What a bacterial decarboxylase asks of a nanobody, one substitution at a time

Target, S-adenosylmethionine decarboxylase proenzyme from Bacteria (possibly one domain of it): MDALGAHLLLELKECDAELLNDLDCVREVLMRAANESGATVVGDTFYKFQPIGVTGIVAIAESHIGIHTWPEYSYAAADIFTCGESLRPYRAAEMIIQGLRCGEPSITEIKRGIVVPRTVAVGLR
Binder, the starting nanobody of 122 residues: QVQLQESGGGLVQAGGSLRLSCAASGRTFSLDTVGWFRQAPGKEREFVAAVFTKLDLTYNADSVKGRFTISRDNAKNTVSLQMNSLKPEDTAVYYCAAKENLESYRGDYDYWGQGTQVTVSS

Predicted starting complex, target first:
């Protein structure tokens, strides 16, 4: 079964709450994760909520890496979507887990872009 | 379809070391998480350490942190637990376990070995 990309959904439990509330730290962790995956970063946007929490996305040529933090629960939800066989999405996951000092991570991989071959689709009228 | 076999248990004096090994056979490429658990007589089975096979990440229970090191050898399909500075409290049957996901290394495991006895004398 061929897929266009891999989408990793990260449940980041028992993280360092101070790191999760630090926009500069969260941004640096995701930027490093993008680079370690072999991705080409094309932009990023991060926002610090008051009084607490960070949301952000790193746009990569091959898709994106996103995060939203809940420091009050020592928790973050992140996702890594990569398209391309040369990329290393699990290396990005490792960098995020380590950088936020996550004590109980969970990773679910979803294959994306499972498409019907064009010749089969065209044959239906 | 996955079989796990522990080895390396035995009797050791307090302060000593042992190295446990877990050999996996069958459809081992599907194993995403491998862990070690232990159960002392009259107690519940408890988590000791785990490794995510797709990442360079390991986790240890607080009671063994700094003393035990989990590692894997992909060429031999083995996972080892190096146990240093052993204490009488470490006496237990040690089980290797594995599962086909990266969800909660403390959660349910699908495959279990038969266990190997570790006894630490005073």
């Amino acid at each position: 079964m061929d897929a266009l990309g891999a989408h990793l959904l990260l449940e980041l439990k028992e993280c360092d709450a101070e790191l999760l509330n630090d926009l500069d730290c969260v941004r640096e962790v995701l930027m490093r994760a993008a680079n370690e995956s072999g991705a080409t970063v094309v932009g990023d946007t991060f926002y610090k909520f008051q009084p607490i929490g960070v949301t952000g996305i790193v746009a990569i040529a091959e898709s994106h890496i996103g995060i939203h933090t809940w420091p009050e629960y020592s928790y973050a939800a992140a996702d890594i979507f990569t398209c391309g066989e040369s990329l290393r999405p699990y290396r990005a996951a490792e960098m995020i887990i380590q950088g936020l000092r996550c004590g109980e991570p969970s990773i679910t991989e979803i294959k994306r872009g499972i498409v019907v071959p064009r010749t089969v689709a065209v044959g239906l009228r | 379809q996955v079989q796990l076999q522990e080895s390396g248990g035995g009797l050791v004096q307090a302060g000593g070391s042992l190295r446990l090994s877990c050999a996996a056979s069958g459809r081992t490429f599907s194993l995403d998480t491998v862990g070690w658990f232990r159960q002392a007589p009259g107690k519940e089975r408890e988590f000791v350490a785990a490794v995510f096979t797709k990442l360079d990440l390991t986790y240890n229970a607080d009671s063994v942190k700094g003393r035990f090191t989990i590692s894997r050898d992909n060429a031999k399909n083995t996972v080892s637990l190096q146990m240093n500075s052993l204490k009488p409290e470490d006496t237990a049957v040690y089980y290797c376990a594995a599962k086909e996901n990266l969800e909660s290394y403390r959660g349910d495991y699908d495959y279990w070995g038969q266990g190997t006895q570790v006894t630490v004398s005073s």

Q: Where does the nanobody sit, and how is this known?
A: It is known only from computation. Nobody has measured binding here; every structure and every outcome below comes from a prediction model. Residues are numbered sequentially along each chain as shown, not by an antibody scheme. The modelled site on the target joins a helix face (Tyr90, Ala93, Glu94, Ile97, Gln98) to a strand (Gly103 to Thr108), with Glu14 and Cys102 in nearby loops. It is part greasy, part acidic, and the strand offers backbone groups for hydrogen bonding. The starting binder meets it with CDR2 (Phe52 to Tyr59) and CDR3 (Leu102 to Tyr105). Each round tries one or more substitutions on the best design so far, which at first is the starting nanobody.

Q: I was wondering whether you might tell me if Tyr105Trp makes this a weaker binder of the target. Binder Tyr105, in CDR3, hydrogen-bonds through its side chain to the backbone of target Gly103 and packs against target Glu104 and Pro105.
A: Yes, a much weaker binder is predicted, and the starting design stays the best so far. The model finds no bound arrangement it trusts, so no contacts can be read for Trp105. Tryptophan is larger and lacks tyrosine's hydroxyl, which probably costs the polar contact.

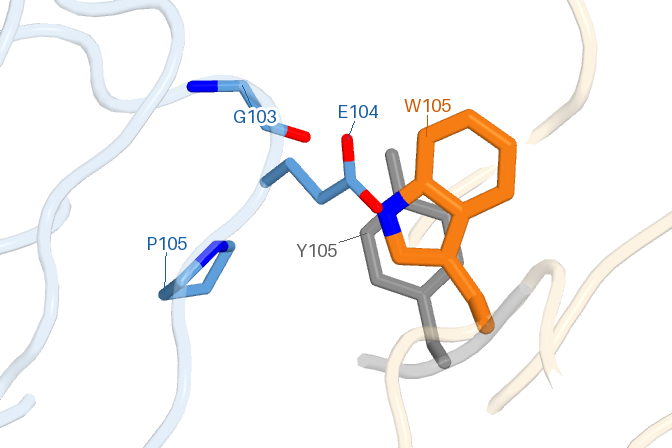
Tyr105Trp laid onto the earlier design's pose, with the old side chain in gray, the new one in orange and target residues Gly103, Glu104 and Pro105 in blue. In every panel, a dashed line is a polar contact in that particular model; only those that persist from model to model count as bonds in the text.

Q: Were the binder to carry Leu55Trp, how would it fare against the best design so far? Binder Leu55, in CDR2, nestles among target Tyr90, Ala93, Glu94 and Ile107.
A: Likely far worse, so the starting design is kept. No reliable pose emerges for the variant. The likely trouble is size: a bulky indole replaces a compact side chain in a spot already lined on several sides.

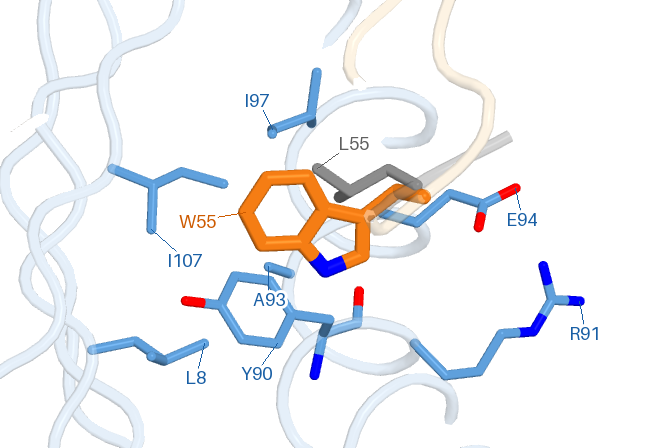
Leu55Trp laid onto the earlier design's pose, with target residues including Tyr90, Ala93, Glu94, Ile97 and Ile107.

Q: Does Tyr59Ser weaken or strengthen the predicted association with the target? Binder Tyr59, near the end of CDR2, rests its ring against target Pro105.
A: It weakens it greatly, by the model's reckoning, and the best design so far is unchanged. The bound state is no longer predicted with confidence. Serine is small and polar, so it probably cannot replace the broad aromatic surface that covers the proline.

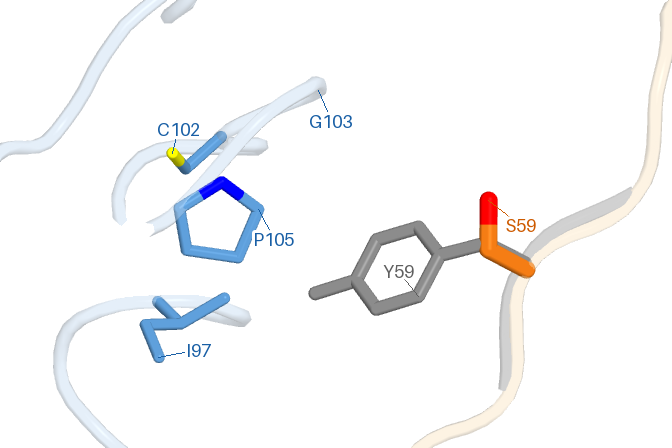
Tyr59Ser laid onto the earlier design's pose, with target residues Ile97, Cys102, Gly103 and Pro105.

Q: Is it true that Lys54Gln, Asp56Ser and Leu57Phe together would leave binding unaffected? All three are in CDR2. Binder Lys54 packs on target Tyr90 and forms a salt bridge with target Glu109; binder Asp56 lies close to target Glu94, a like charge; binder Leu57 packs on target Glu94, Ile97 and Gln98.
A: No, binding is expected to drop sharply, and the starting design stands. The model cannot place the variant dependably. Losing the lysine's positive charge may contribute, but with three substitutions made at once, none can be singled out.

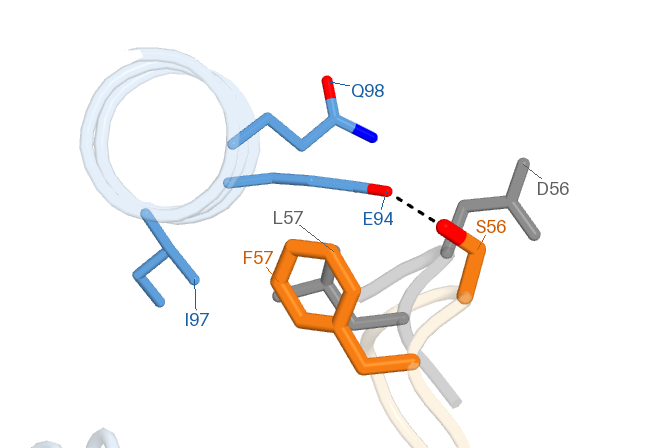
Leu57Phe and Asp56Ser beside target residues Glu94, Ile97 and Gln98.

Q: Might you tell me if Asp56Tyr, Leu57Arg and Ser104His, made together, give a weaker binder? Asp56 and Leu57 have the neighbors just described, and binder Ser104, in CDR3, hydrogen-bonds to target Glu104.
A: Yes, much weaker as predicted, and again nothing is carried forward. No trustworthy interface is left to inspect. A charged arginine is a poor match for the greasy part of Leu57's surroundings, although the round cannot separate its effect from the other two.

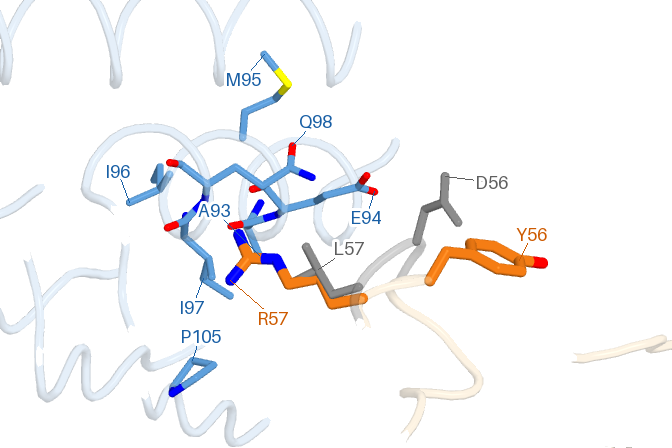
Leu57Arg and Asp56Tyr laid onto the earlier design's pose, with target residues including Glu94, Ile97, Gln98 and Pro105.

Q: How would the binder fare with Tyr105Phe, which keeps the ring of binder Tyr105 and removes only its hydroxyl? That side chain hydrogen-bonds to the backbone of target Gly103 and packs on target Glu104 and Pro105.
A: Likely far worse than the best design so far, which remains the starting nanobody. The model loses its confident pose even for so small a substitution. Since only the hydroxyl is gone, the hydrogen bond it allows is the natural suspect.

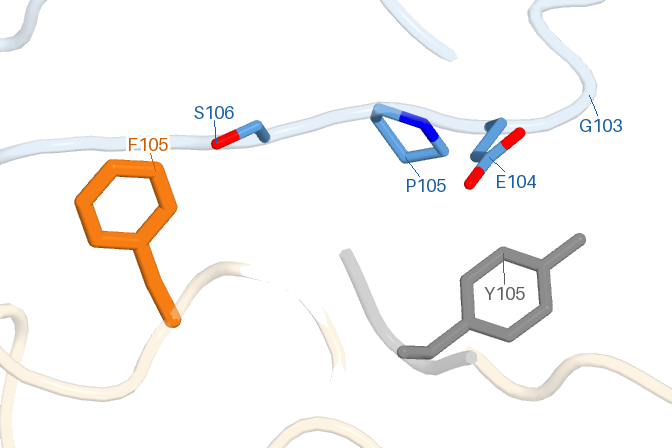
Tyr105Phe laid onto the earlier design's pose, with target residues Gly103, Glu104, Pro105 and Ser106.

Q: Do Asp56Leu, Leu57Phe and Tyr59Phe, taken together, weaken or strengthen the association? In CDR2, binder Asp56 sits near target Glu94, Leu57 packs on target Glu94, Ile97 and Gln98, and Tyr59 packs on target Pro105.
A: They weaken it, with a large predicted loss, so the starting design holds its place. The variant's contacts cannot be read with any assurance. Removing the like charge near Glu94 does not rescue the combination, but which substitution does the harm stays unresolved.

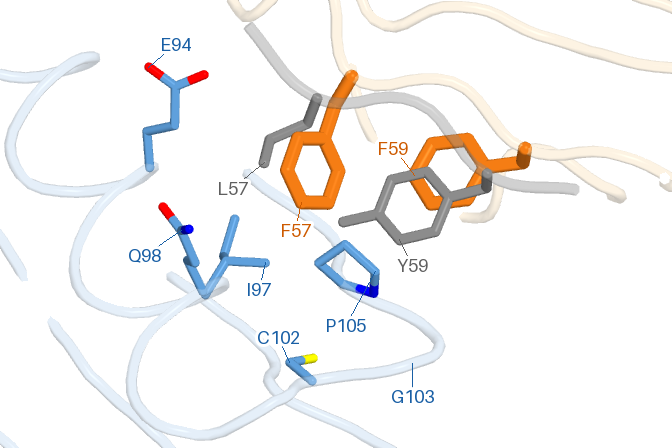
Leu57Phe and Tyr59Phe beside target residues Glu94, Ile97, Gln98, Cys102, Gly103 and Pro105.

Q: Would Leu55Met leave binding unaffected? Binder Leu55 packs on target Tyr90, Ala93, Glu94 and Ile107.
A: No, binding is predicted to improve, a plain gain, and Leu55Met is carried forward into the best design so far. Met55 packs on the same four target residues, so the contact list does not explain the gain. Perhaps methionine's flexible, unbranched chain settles into this greasy spot more easily.

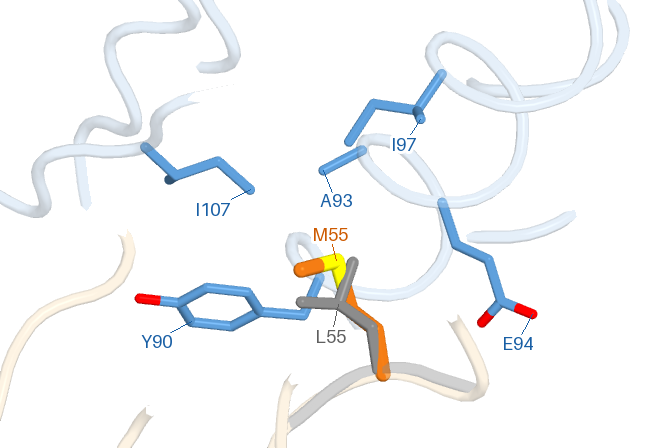
Leu55Met beside target residues Tyr90, Ala93, Glu94, Ile97 and Ile107.

Q: With Met55 now in place, does Tyr105Ser make a weaker binder? Binder Tyr105 still hydrogen-bonds to the backbone of target Gly103 and packs on target Glu104.
A: Yes, far weaker by prediction, and the Met55 design remains the best so far. The model does not commit to a pose. Serine keeps a hydroxyl but has no ring, so it probably falls short in both reach and packing.

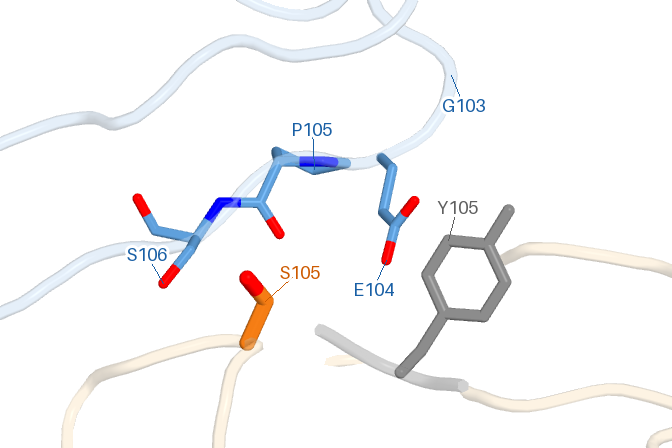
Tyr105Ser laid onto the earlier design's pose, with target residues Gly103, Glu104, Pro105 and Ser106.

Q: Were the binder to carry Thr33Ile, Leu102His and Glu103Gln, how would it compare with the best design so far? Binder Thr33, in CDR1, has no steady target contact. In CDR3, Leu102 packs on target Tyr90 and Ile107 and pairs backbone to backbone with Ile107, while Glu103 only grazes target Pro105 and Ser106.
A: Likely better, another plain gain, and all three substitutions are carried forward. Gln103 now hydrogen-bonds to the backbone of target Ile107 and to Thr108, and His102 keeps Leu102's contacts. Elsewhere, the backbones of binder Asp56 and Ser104 gain hydrogen bonds to target Gln98 and Ser106, and Tyr59 gains one to the backbone of Cys102, while Lys54 loses its salt bridge with Glu109. Exchanging a charged glutamate for a neutral amide beside an acidic surface may help, but the credit cannot be divided.

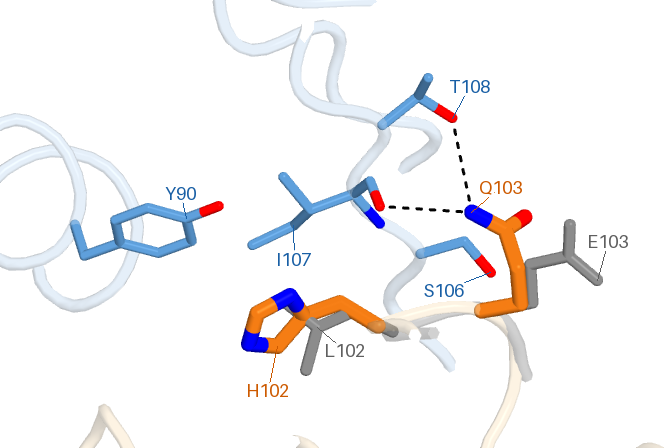
Leu102His and Glu103Gln beside target residues Tyr90, Ser106, Ile107 and Thr108.

Q: Do Met55Tyr, His102Tyr and Gln103Leu weaken or strengthen this newer design? Binder Met55 packs on target Tyr90, Glu94 and Ile107; His102 packs on Tyr90 and Ile107 and pairs with the Ile107 backbone; Gln103 hydrogen-bonds to the Ile107 backbone and to Thr108.
A: They weaken it, and the predicted drop is large, so the best design so far is unchanged. No dependable contacts survive in the model. Leucine cannot make glutamine's side-chain hydrogen bonds, a likely part of the loss, though the two tyrosines may share the blame.

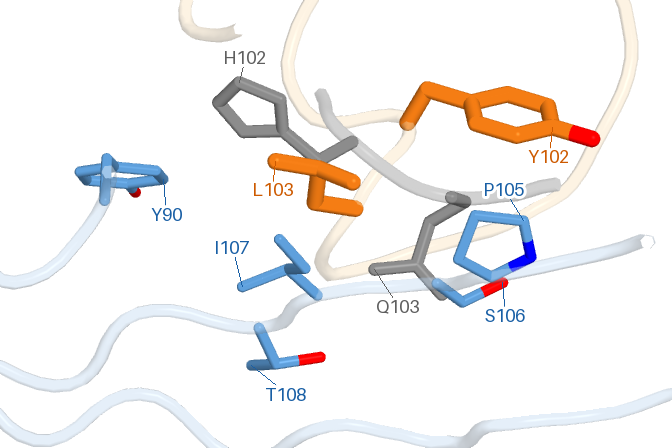
His102Tyr and Gln103Leu laid onto the earlier design's pose, with target residues Tyr90, Pro105, Ser106, Ile107 and Thr108.

Q: Is binding unaffected by His102Leu, Gln103Gly and Tyr105Pro? These binder residues supply, in turn, packing on target Tyr90 and Ile107 with a backbone pairing, hydrogen bonds to Ile107 and Thr108, and a hydrogen bond to the Gly103 backbone with packing on Glu104.
A: No, binding is predicted to fall a long way, and none of the three is kept. Leu102 still packs on Tyr90 and Ile107 but loses the backbone pairing, which Gly103 of the binder takes up instead. Pro105 of the binder has only a slight contact with target Pro105. Hydrogen bonds from Asp56, Tyr59 and Ser104 vanish too. Glycine and proline have no polar side chain to offer, which fits the losses without ranking the three substitutions.

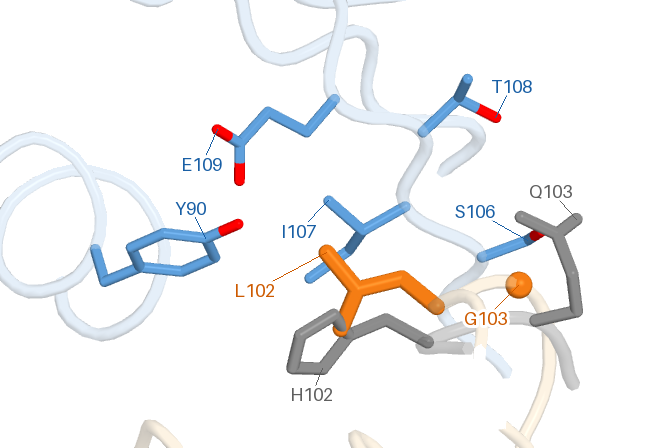
His102Leu and Gln103Gly beside target residues Tyr90, Ser106, Ile107, Thr108 and Glu109.

Q: Could you tell me whether Leu57Ala alone makes a weaker binder? Binder Leu57 packs on target Glu94, Ile97 and Gln98.
A: Yes, much weaker in the model, and Leu57 stays. Ala57 makes no steady contact. Met55 reaches Ile97 instead, but the Asp56 backbone bond to Gln98 is lost, as are His102's packing on Tyr90 and its backbone pairing with Ile107. Alanine is probably just too small to fill the space.

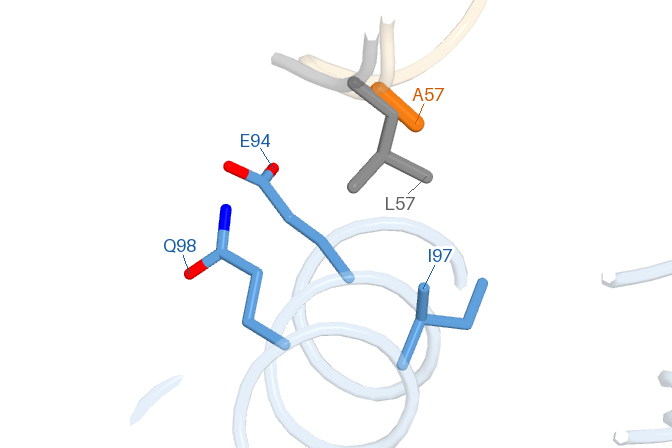
Leu57Ala beside target residues Glu94, Ile97 and Gln98.

Q: How would Tyr105Ser fare now that the surrounding design has changed? Binder Tyr105 makes the same contacts as before, with the Gly103 backbone and Glu104 of the target.
A: Likely far worse once more, leaving the best design so far as it was. The pose again becomes uncertain. The improved neighbors evidently do not make up for the missing ring in the prediction.

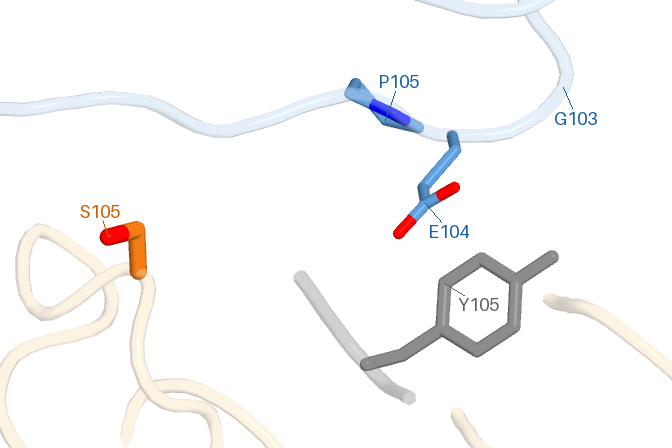
Tyr105Ser laid onto the earlier design's pose, with target residues Gly103, Glu104 and Pro105.

Q: Do Tyr59Met, Gln103His and Tyr105Met weaken or strengthen the association? Binder Tyr59 hydrogen-bonds to the backbone of target Cys102 and packs on Gly103 and Pro105; Gln103 and Tyr105 keep the hydrogen bonds already described.
A: They weaken it heavily, according to the model, and are not carried forward. No settled interface is predicted. Methionine is greasy but has no hydroxyl, so two tyrosine hydrogen bonds probably go, though the histidine's share is unknown.

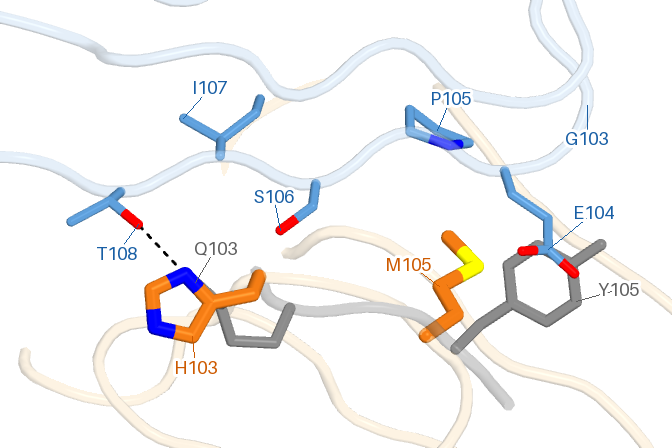
Gln103His and Tyr105Met beside target residues Gly103, Glu104, Pro105, Ser106, Ile107 and Thr108.

Q: Would Arg106Pro leave binding as it is? Binder Arg106, in CDR3, forms salt bridges with target Glu14 and Glu104 and packs on Glu104.
A: No, a steep drop is predicted, and Arg106 is retained. The variant has no pose worth reading in detail. Proline carries no charge, so it cannot answer the two glutamates.

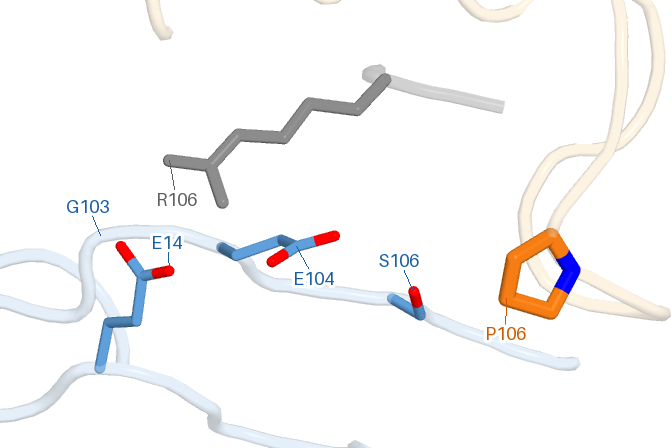
Arg106Pro laid onto the earlier design's pose, with target residues Glu14, Gly103, Glu104 and Ser106.

Q: I wonder whether Tyr59Gln makes a weaker binder. Binder Tyr59 hydrogen-bonds to the Cys102 backbone and packs on target Gly103 and Pro105.
A: Yes, far weaker as computed, so Tyr59 remains. Gln59 has only faint contact with Gly103 and Pro105. Lys54 regains its salt bridge with Glu109 and Met55 reaches Ile97, yet backbone bonds from Asp56 and His102 are lost, along with Gln103's bond to the Ile107 backbone. Glutamine is polar but has no aromatic ring, which is probably what the proline misses.

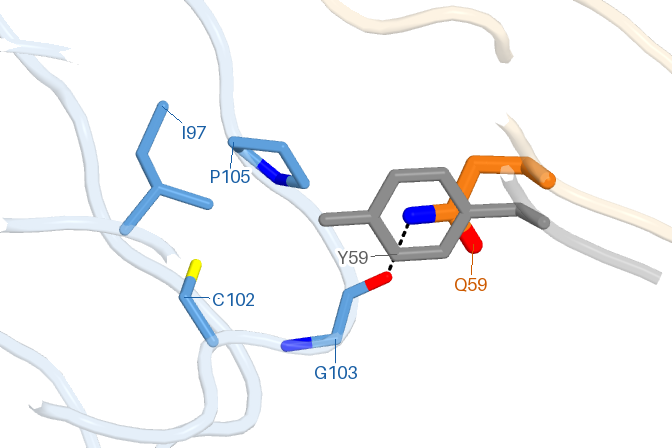
Tyr59Gln beside target residues Ile97, Cys102, Gly103 and Pro105.

Q: Were the binder to carry Tyr59Phe, Ser104Pro and Arg106Tyr, how would it compare? Binder Tyr59 and Arg106 have the contacts just given, and Ser104 hydrogen-bonds to target Glu104, packs on it, and bonds through its backbone to Ser106.
A: Likely far worse, and the best design so far is untouched. The model offers no firm pose. Arg106Tyr removes a positive charge that faces two glutamates, a plausible cause, but the three substitutions cannot be told apart.

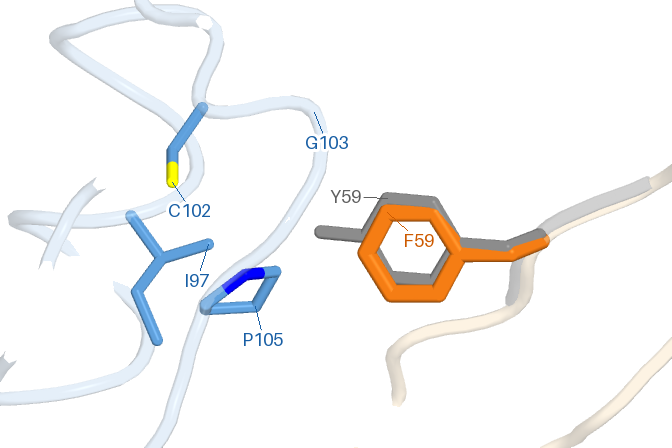
Tyr59Phe laid onto the earlier design's pose, with target residues Ile97, Cys102, Gly103 and Pro105.

Q: Which design is the overall best?
A: It is the one from the round that added Thr33Ile, Leu102His and Glu103Gln to Leu55Met. Its predicted interface is confident, and it is predicted to be far better than the starting nanobody.
Final design: QVQLQESGGGLVQAGGSLRLSCAASGRTFSLDIVGWFRQAPGKEREFVAAVFTKMDLTYNADSVKGRFTISRDNAKNTVSLQMNSLKPEDTAVYYCAAKENHQSYRGDYDYWGQGTQVTVSS

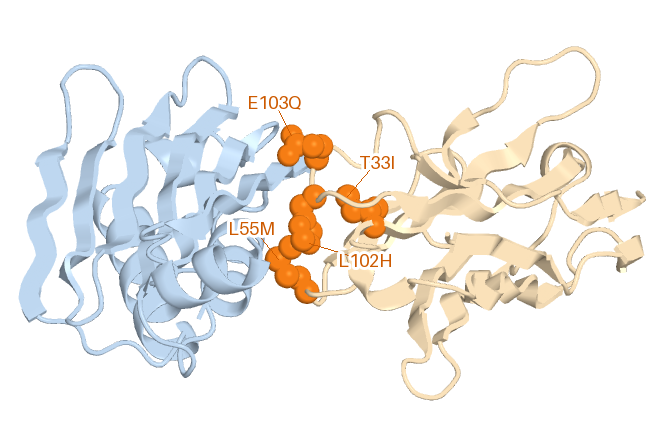
The whole final complex, with the target in pale blue, the binder in pale orange and the side chains that differ from the start as orange spheres.

Q: So what does this target want from a binder?
A: The predictions favor a tyrosine at binder position 105 most clearly: tryptophan, phenylalanine and serine each fail there alone, so both the ring and its hydroxyl seem to matter. Position 59 also favors tyrosine, since serine and glutamine fail alone against Pro105. Position 57 wants a greasy side chain large enough to cover Ile97, and leucine serves where alanine does not; phenylalanine and arginine did badly only in company. Position 55 favors flexible methionine over leucine, and tryptophan is best avoided. Position 106 wants arginine's positive charge to meet Glu14 and Glu104, and proline is a poor choice.

Other lessons are softer. Glutamine at 103 and histidine at 102 belong to a predicted gain that also included isoleucine at 33, so their separate worth is unknown. Serine at 104 and aspartate at 56 were replaced only in groups that did badly; keeping them is prudent, even with Asp56 so near Glu94. The Lys54 salt bridge looks dispensable, being absent from the best design. Phe52, which packs on Pro105, was never tested. Overall, the predictions favor snug greasy contacts on the helix, tyrosines by Gly103 and Pro105, hydrogen bonds along the strand, and positive charge near the glutamates.